Side-chain requirements of a nanobody against a DUF4240 domain-containing protein

The starting design was a 120-residue nanobody (VHH), modelled against a largely helical surface of a DUF4240 domain-containing protein from Actinomycetes. Nothing was measured in the laboratory: all structures and effects on binding were computed.

Target sequence: MMAADFWSVIGSNPVTSRADVEAAVEQVEQRLRMLDLPDLVEFQEQLDRNLDSLDLDSLASVQVELAEGLILEQTADHFLYARCACLLAGREEARAVLEESERFSNFVAPRLQSAEALLYLAGTEYKKRTGEPMM

Starting nanobody: QVQLVESGGGMVQPGGSLRLSCAASGFTFSKYAMSWVRRAPGKGPEWVSSILGGGGTILYADSVKGRFTISRDNAKNTLYLQMNSLKPEDTALYYCAKGNRYTPLLIRDWGQGTQVTVSS

Residues are numbered sequentially along each chain, not by an antibody scheme. The binder's third complementarity-determining loop, CDR3, supplied most of the interface. It lay against the target's acidic Glu45, Asp48, Asp52 and Asp55 and paired with the backbone of target Met134. CDR2 reached target Asp77, Tyr81 and Tyr120, while framework tryptophans rested on target Lys127, Pro133 and Met135. Each step mutated the binder, beginning from the best design so far.

1. Leu105→Arg changed a CDR3 residue that lay against target Gly123 and shared a backbone hydrogen bond with target Met134. Predicted binding was weaker than for the start, and no reliable pose emerged. A long, charged side chain probably suited the close approach to glycine poorly.

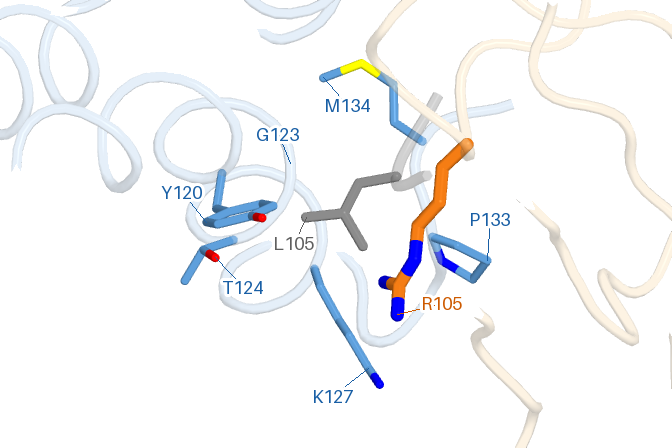
Leu105→Arg, with the old side chain gray, the new one orange, and target residues including Gly123 and Met134 blue. Dashes in these pictures mark polar contacts in a single prediction; the text follows the consensus of the predictions, so the two can differ.

2. Lys31→Arg exchanged basic residues at a CDR1 position with no consistent target contact. The variant ranked lower and could not be placed with confidence. The contacts did not explain this.

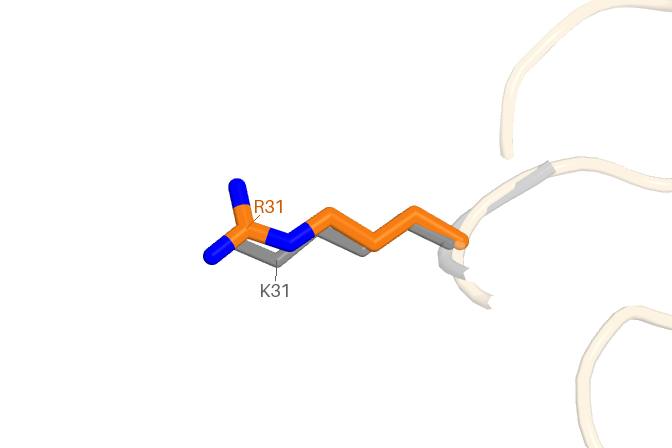
Lys31→Arg, with no target residue near enough to draw.

3. Gly56→Tyr + Arg101→Tyr replaced a CDR2 glycine, whose backbone hydrogen-bonded to target Asp77, and a CDR3 arginine salt-bridged to target Asp52 and Asp55. The pair was predicted to diminish binding, and the pose was uncertain. Losing a positive charge beside the aspartates was a plausible cause, although either mutation could have been responsible.

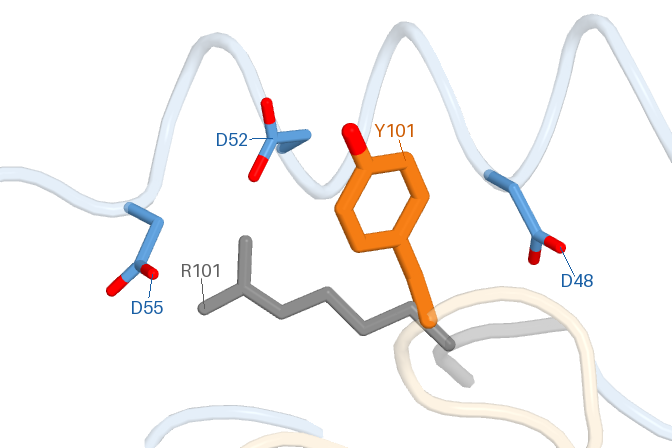
Arg101→Tyr beside target Asp48, Asp52 and Asp55.

4. Ile107→Pro altered a CDR3 residue that touched target Pro133 and paired with the backbone of target Met134. This design ranked lower, without a dependable pose. Proline has no amide hydrogen and restricts the backbone, so it may have disrupted that pairing.

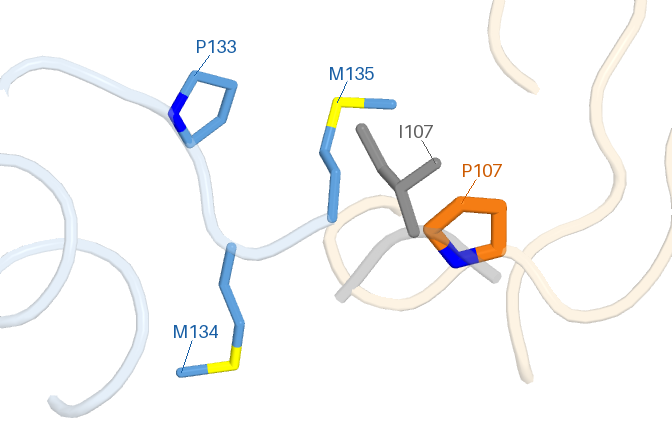
Ile107→Pro with target Pro133, Met134 and Met135.

5. Tyr102→Phe removed the hydroxyl from a CDR3 residue that nestled among target Asp48, Leu51, Asp52 and Leu80 and hydrogen-bonded to target Asp52 and Arg83. Predicted binding weakened, and the placement was unresolved. Because the ring remained, the result suggested that the hydroxyl mattered in this partly polar site.

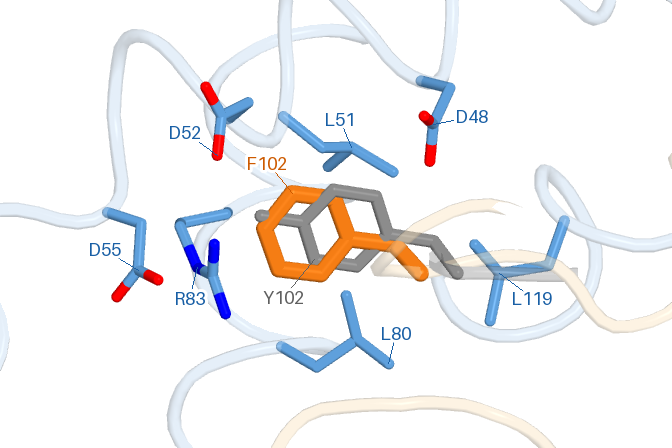
Tyr102→Phe among target Asp48, Leu51, Asp52, Leu80 and Arg83.

6. Gly53→Ala added a methyl group at a CDR2 position that had no stable contact with the target. Predicted binding was far stronger, and this became the best design so far. The alanine made no stable contact either, though binder Leu106 gained packing against target Met135. Alanine allows fewer backbone conformations than glycine and may have steadied the loop, but the contacts alone did not explain so large a gain.

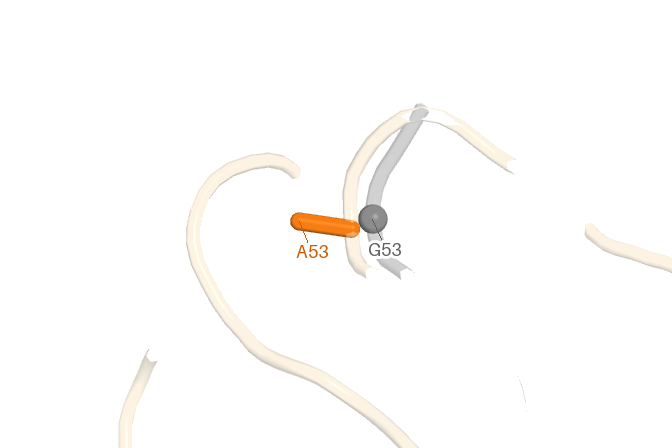
Gly53→Ala, with no target residue within drawing distance.

7. Arg101→Ser, made with binder Ala53 in place, shortened a residue that formed salt bridges with target Asp52 and Asp55 and a backbone hydrogen bond to target Asp48. The variant ranked far lower and had no trustworthy pose. Serine presumably lacked the reach and charge to engage this acidic patch.

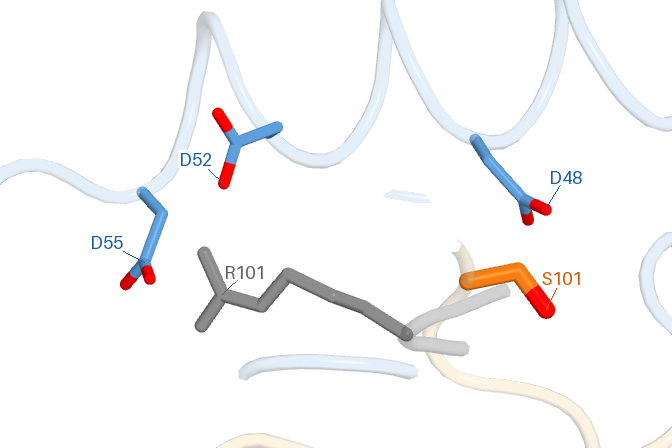
Arg101→Ser facing target Asp48, Asp52 and Asp55.

8. Tyr102→Glu put a carboxylate in place of the ring that contacted target Asp48, Leu51, Asp52, Leu80 and Arg83. It was predicted to diminish binding greatly, leaving the complex poorly defined. Glutamate likely gave up the ring's packing while bringing negative charge close to the aspartates.

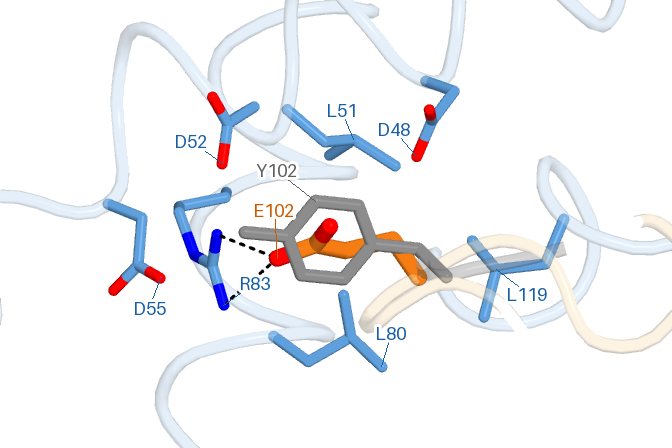
Tyr102→Glu with target Asp48, Leu51, Asp52, Leu80 and Arg83.

9. Gly54→Ser + Arg108→Lys changed a CDR2 glycine without a regular target partner and a CDR3 arginine salt-bridged to target Glu45. The pair ranked higher, and both mutations were carried forward. The lysine kept the salt bridge, and binder Leu106 now also touched that glutamate. Binder Ser54 and Thr57 gained hydrogen bonds to target Asp77, while the bonds from binder Gly56 to target Asp77 and binder Thr57 to target Glu116 disappeared. Hydroxyl donors around the aspartate may have helped, but neither mutation was tested alone.

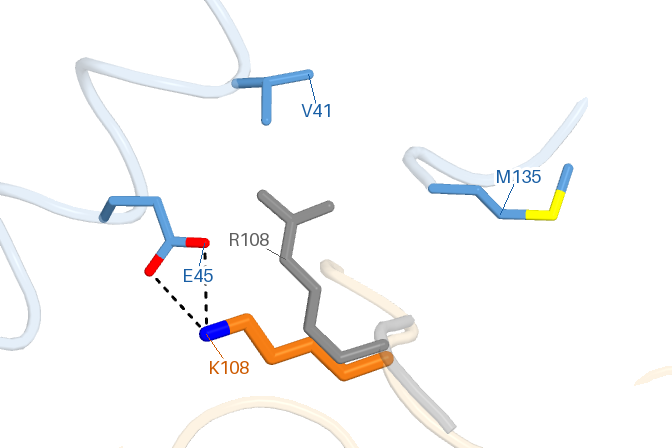
Arg108→Lys near target Val41, Glu45 and Met135.

10. Leu52→Trp + Tyr102→Leu involved a CDR2 leucine that grazed target Leu80, Tyr81, Leu119 and Tyr120, and the tyrosine then hydrogen-bonded to target Asp52, Asp55 and Arg83. Predicted binding was much weaker, with no convincing pose. Leucine could not supply those side-chain bonds and tryptophan may have crowded the interface, though their effects could not be separated.

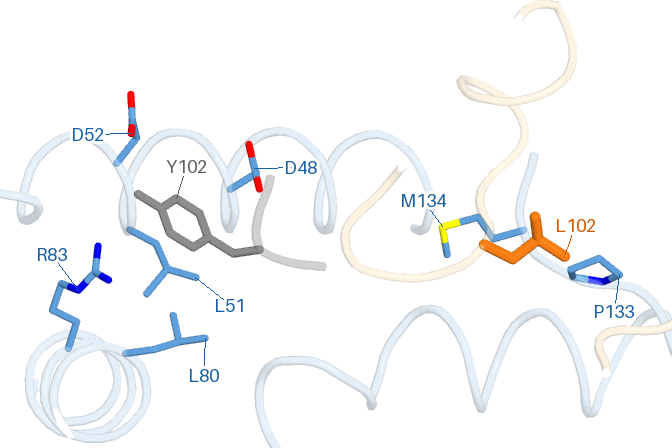
Tyr102→Leu, laid onto the earlier design's pose, with target Asp48, Leu51, Asp52, Leu80 and Arg83.

11. Lys108→Asn substituted a short, neutral amide for the salt-bridge partner of target Glu45. The design ranked much lower, and its position on the target was uncertain. Both arginine and lysine had formed the bridge, which suggested a need for a long, positive side chain.

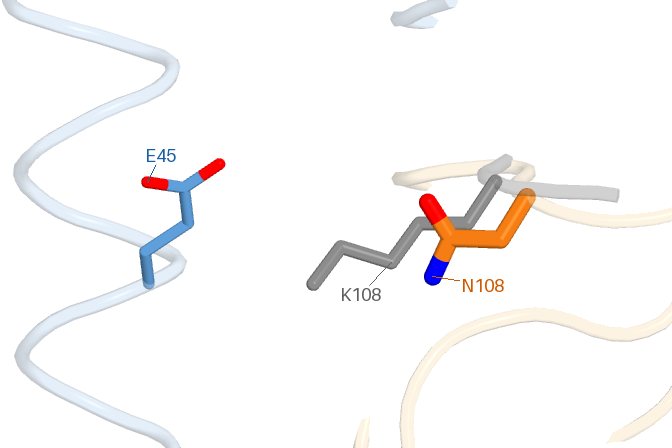
Lys108→Asn opposite target Glu45.

12. Leu59→Tyr enlarged a CDR2 side chain that rested on target Tyr120. Predicted binding became far weaker, and no pose was well supported. The longer, rigid ring may not have fitted the space that leucine occupied.

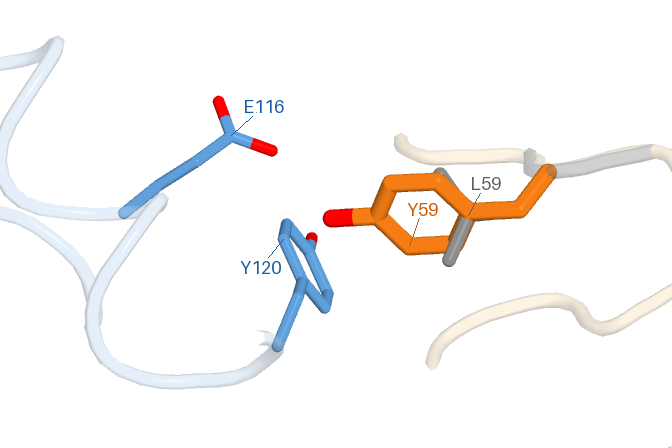
Leu59→Tyr, superimposed on the earlier design's pose, with target Glu116 and Tyr120.

13. Thr57→Trp replaced the small CDR2 residue that hydrogen-bonded to target Asp77 and Tyr81. The mutation was predicted to diminish binding sharply, and the binder could not be reliably placed. Loss of the hydroxyl and the bulk of the indole probably both contributed.

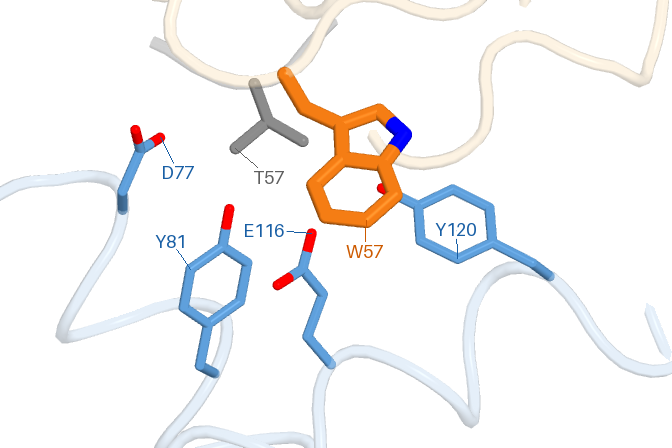
Thr57→Trp among target Asp77, Tyr81, Glu116 and Tyr120.

14. Thr103→His introduced an imidazole where CDR3 met target Gln44 and Leu47. This variant ranked far below the best design so far and gave no clear pose. The space against the helix may have accommodated only a compact side chain.

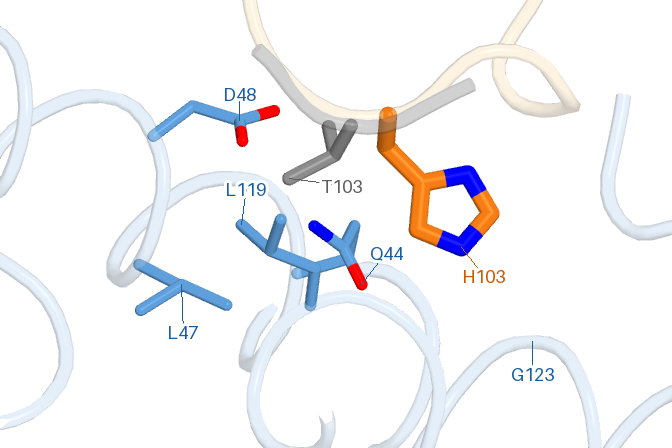
Thr103→His near target Gln44, Leu47 and Leu119.

15. Leu105→Asp placed an acid at the position then packed against target Tyr120 and Gly123. Predicted binding was much weaker. The aspartate touched target Met134 instead, and contacts shifted elsewhere: binder Asn100, Thr103 and Leu106 gained interactions, but binder Pro45, Thr57 and Leu59 lost theirs with target Pro133, Asp77 and Tyr120, respectively. Together with step 1, this suggested that the site preferred a nonpolar side chain to either charge.

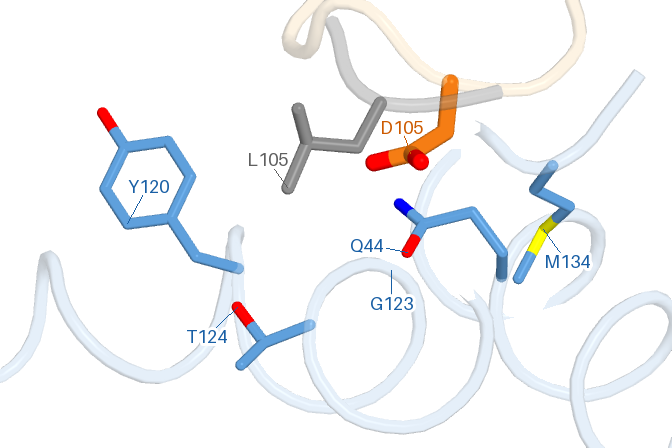
Leu105→Asp with target Tyr120, Gly123 and Met134.

16. Gly56→Arg + Leu106→Ile changed a glycine that only brushed target Asp77 and a leucine that contacted target Gln44, Glu45, Met134 and Met135. The combination ranked far lower. The arginine formed a salt bridge with target Asp77, while the isoleucine retained only target Gln44 and Met134. Reduced packing or loss of glycine's backbone freedom may have outweighed the new bridge, but neither mutation was isolated.

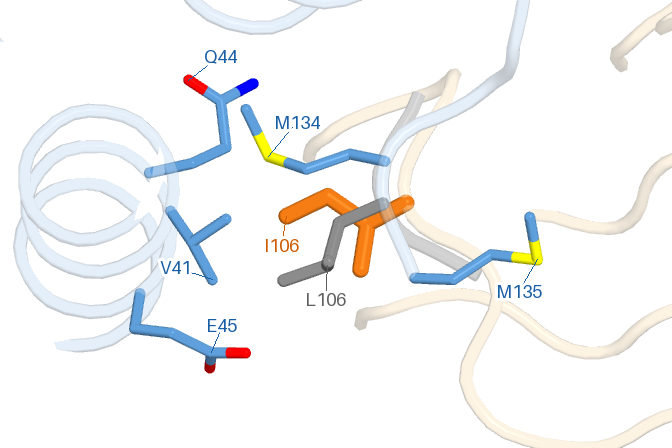
Leu106→Ile beside target Gln44, Glu45, Met134 and Met135.

17. Ile58→Thr made a CDR2 residue with no persistent target contact smaller and more polar. It was predicted to boost binding and was kept. The threonine made no persistent contact either, and binder Tyr102 lost its hydrogen bond to target Arg83, so the contacts did not account for the gain.

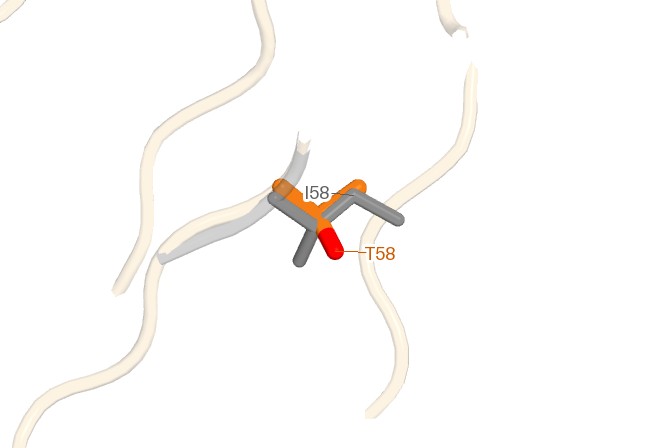
Ile58→Thr, with no target residue close enough to show.

18. Tyr102→Glu was repeated with binder Thr58 in place, where the tyrosine lay against target Asp48, Leu51, Asp52 and Leu80 and hydrogen-bonded to target Asp52 and Asp55. Predicted binding was again far weaker, without a reliable pose. Lost packing and charge repulsion remained the likely reasons.

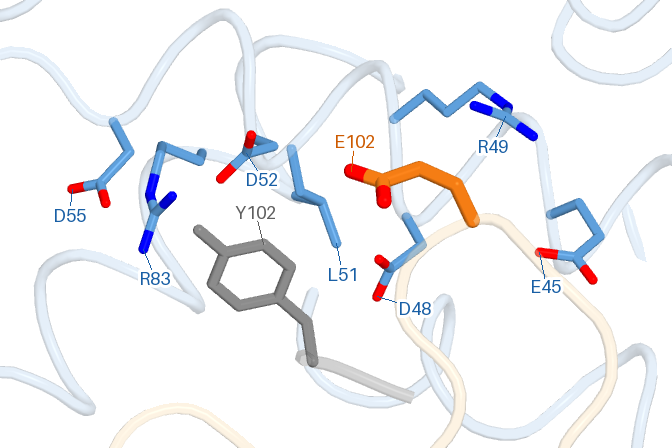
Tyr102→Glu, overlaid on the earlier design's pose, with target Asp48, Leu51, Asp52 and Asp55.

The best design overall came from step 17 and carried Gly53→Ala + Gly54→Ser + Ile58→Thr + Arg108→Lys. It ranked far higher than the start, and its interface was predicted with confidence.

Final nanobody: QVQLVESGGGMVQPGGSLRLSCAASGFTFSKYAMSWVRRAPGKGPEWVSSILASGGTTLYADSVKGRFTISRDNAKNTLYLQMNSLKPEDTALYYCAKGNRYTPLLIKDWGQGTQVTVSS

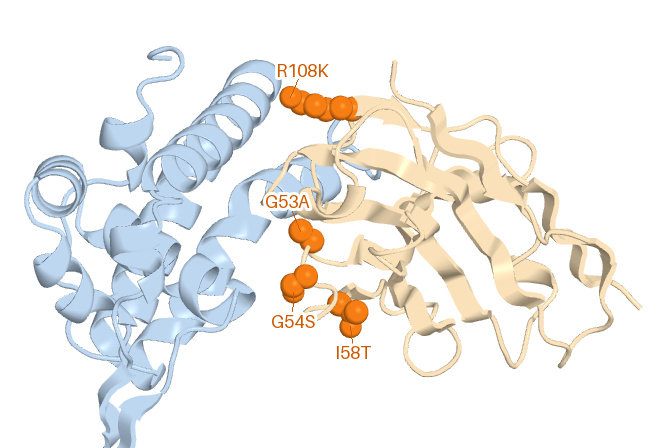
The final complex, with the target pale blue, the binder pale orange and side chains that differ from the start as orange spheres.

Against this target, the predictions favored a CDR3 that met the acidic surface with long, positive side chains: binder Arg101 toward target Asp52, and lysine or arginine at binder position 108 toward target Glu45. They also favored both the ring and the hydroxyl of binder Tyr102. Compact Thr103 and nonpolar Leu105 and Leu106 provided the binder's neighboring packing, and its Ile107 paired with the backbone of target Met134.

In CDR2, the preferred design offered small hydroxyl side chains, binder Ser54 and Thr57, to target Asp77, and kept binder Leu59 against target Tyr120. Binder Ala53 and Thr58 each strengthened predicted binding without a steady contact, so positions beside the interface also mattered. The predictions argued against larger rings at binder positions 57, 59 and 103, charge at 105, an acid at 102, proline at 107, and short neutral residues at 101 or 108.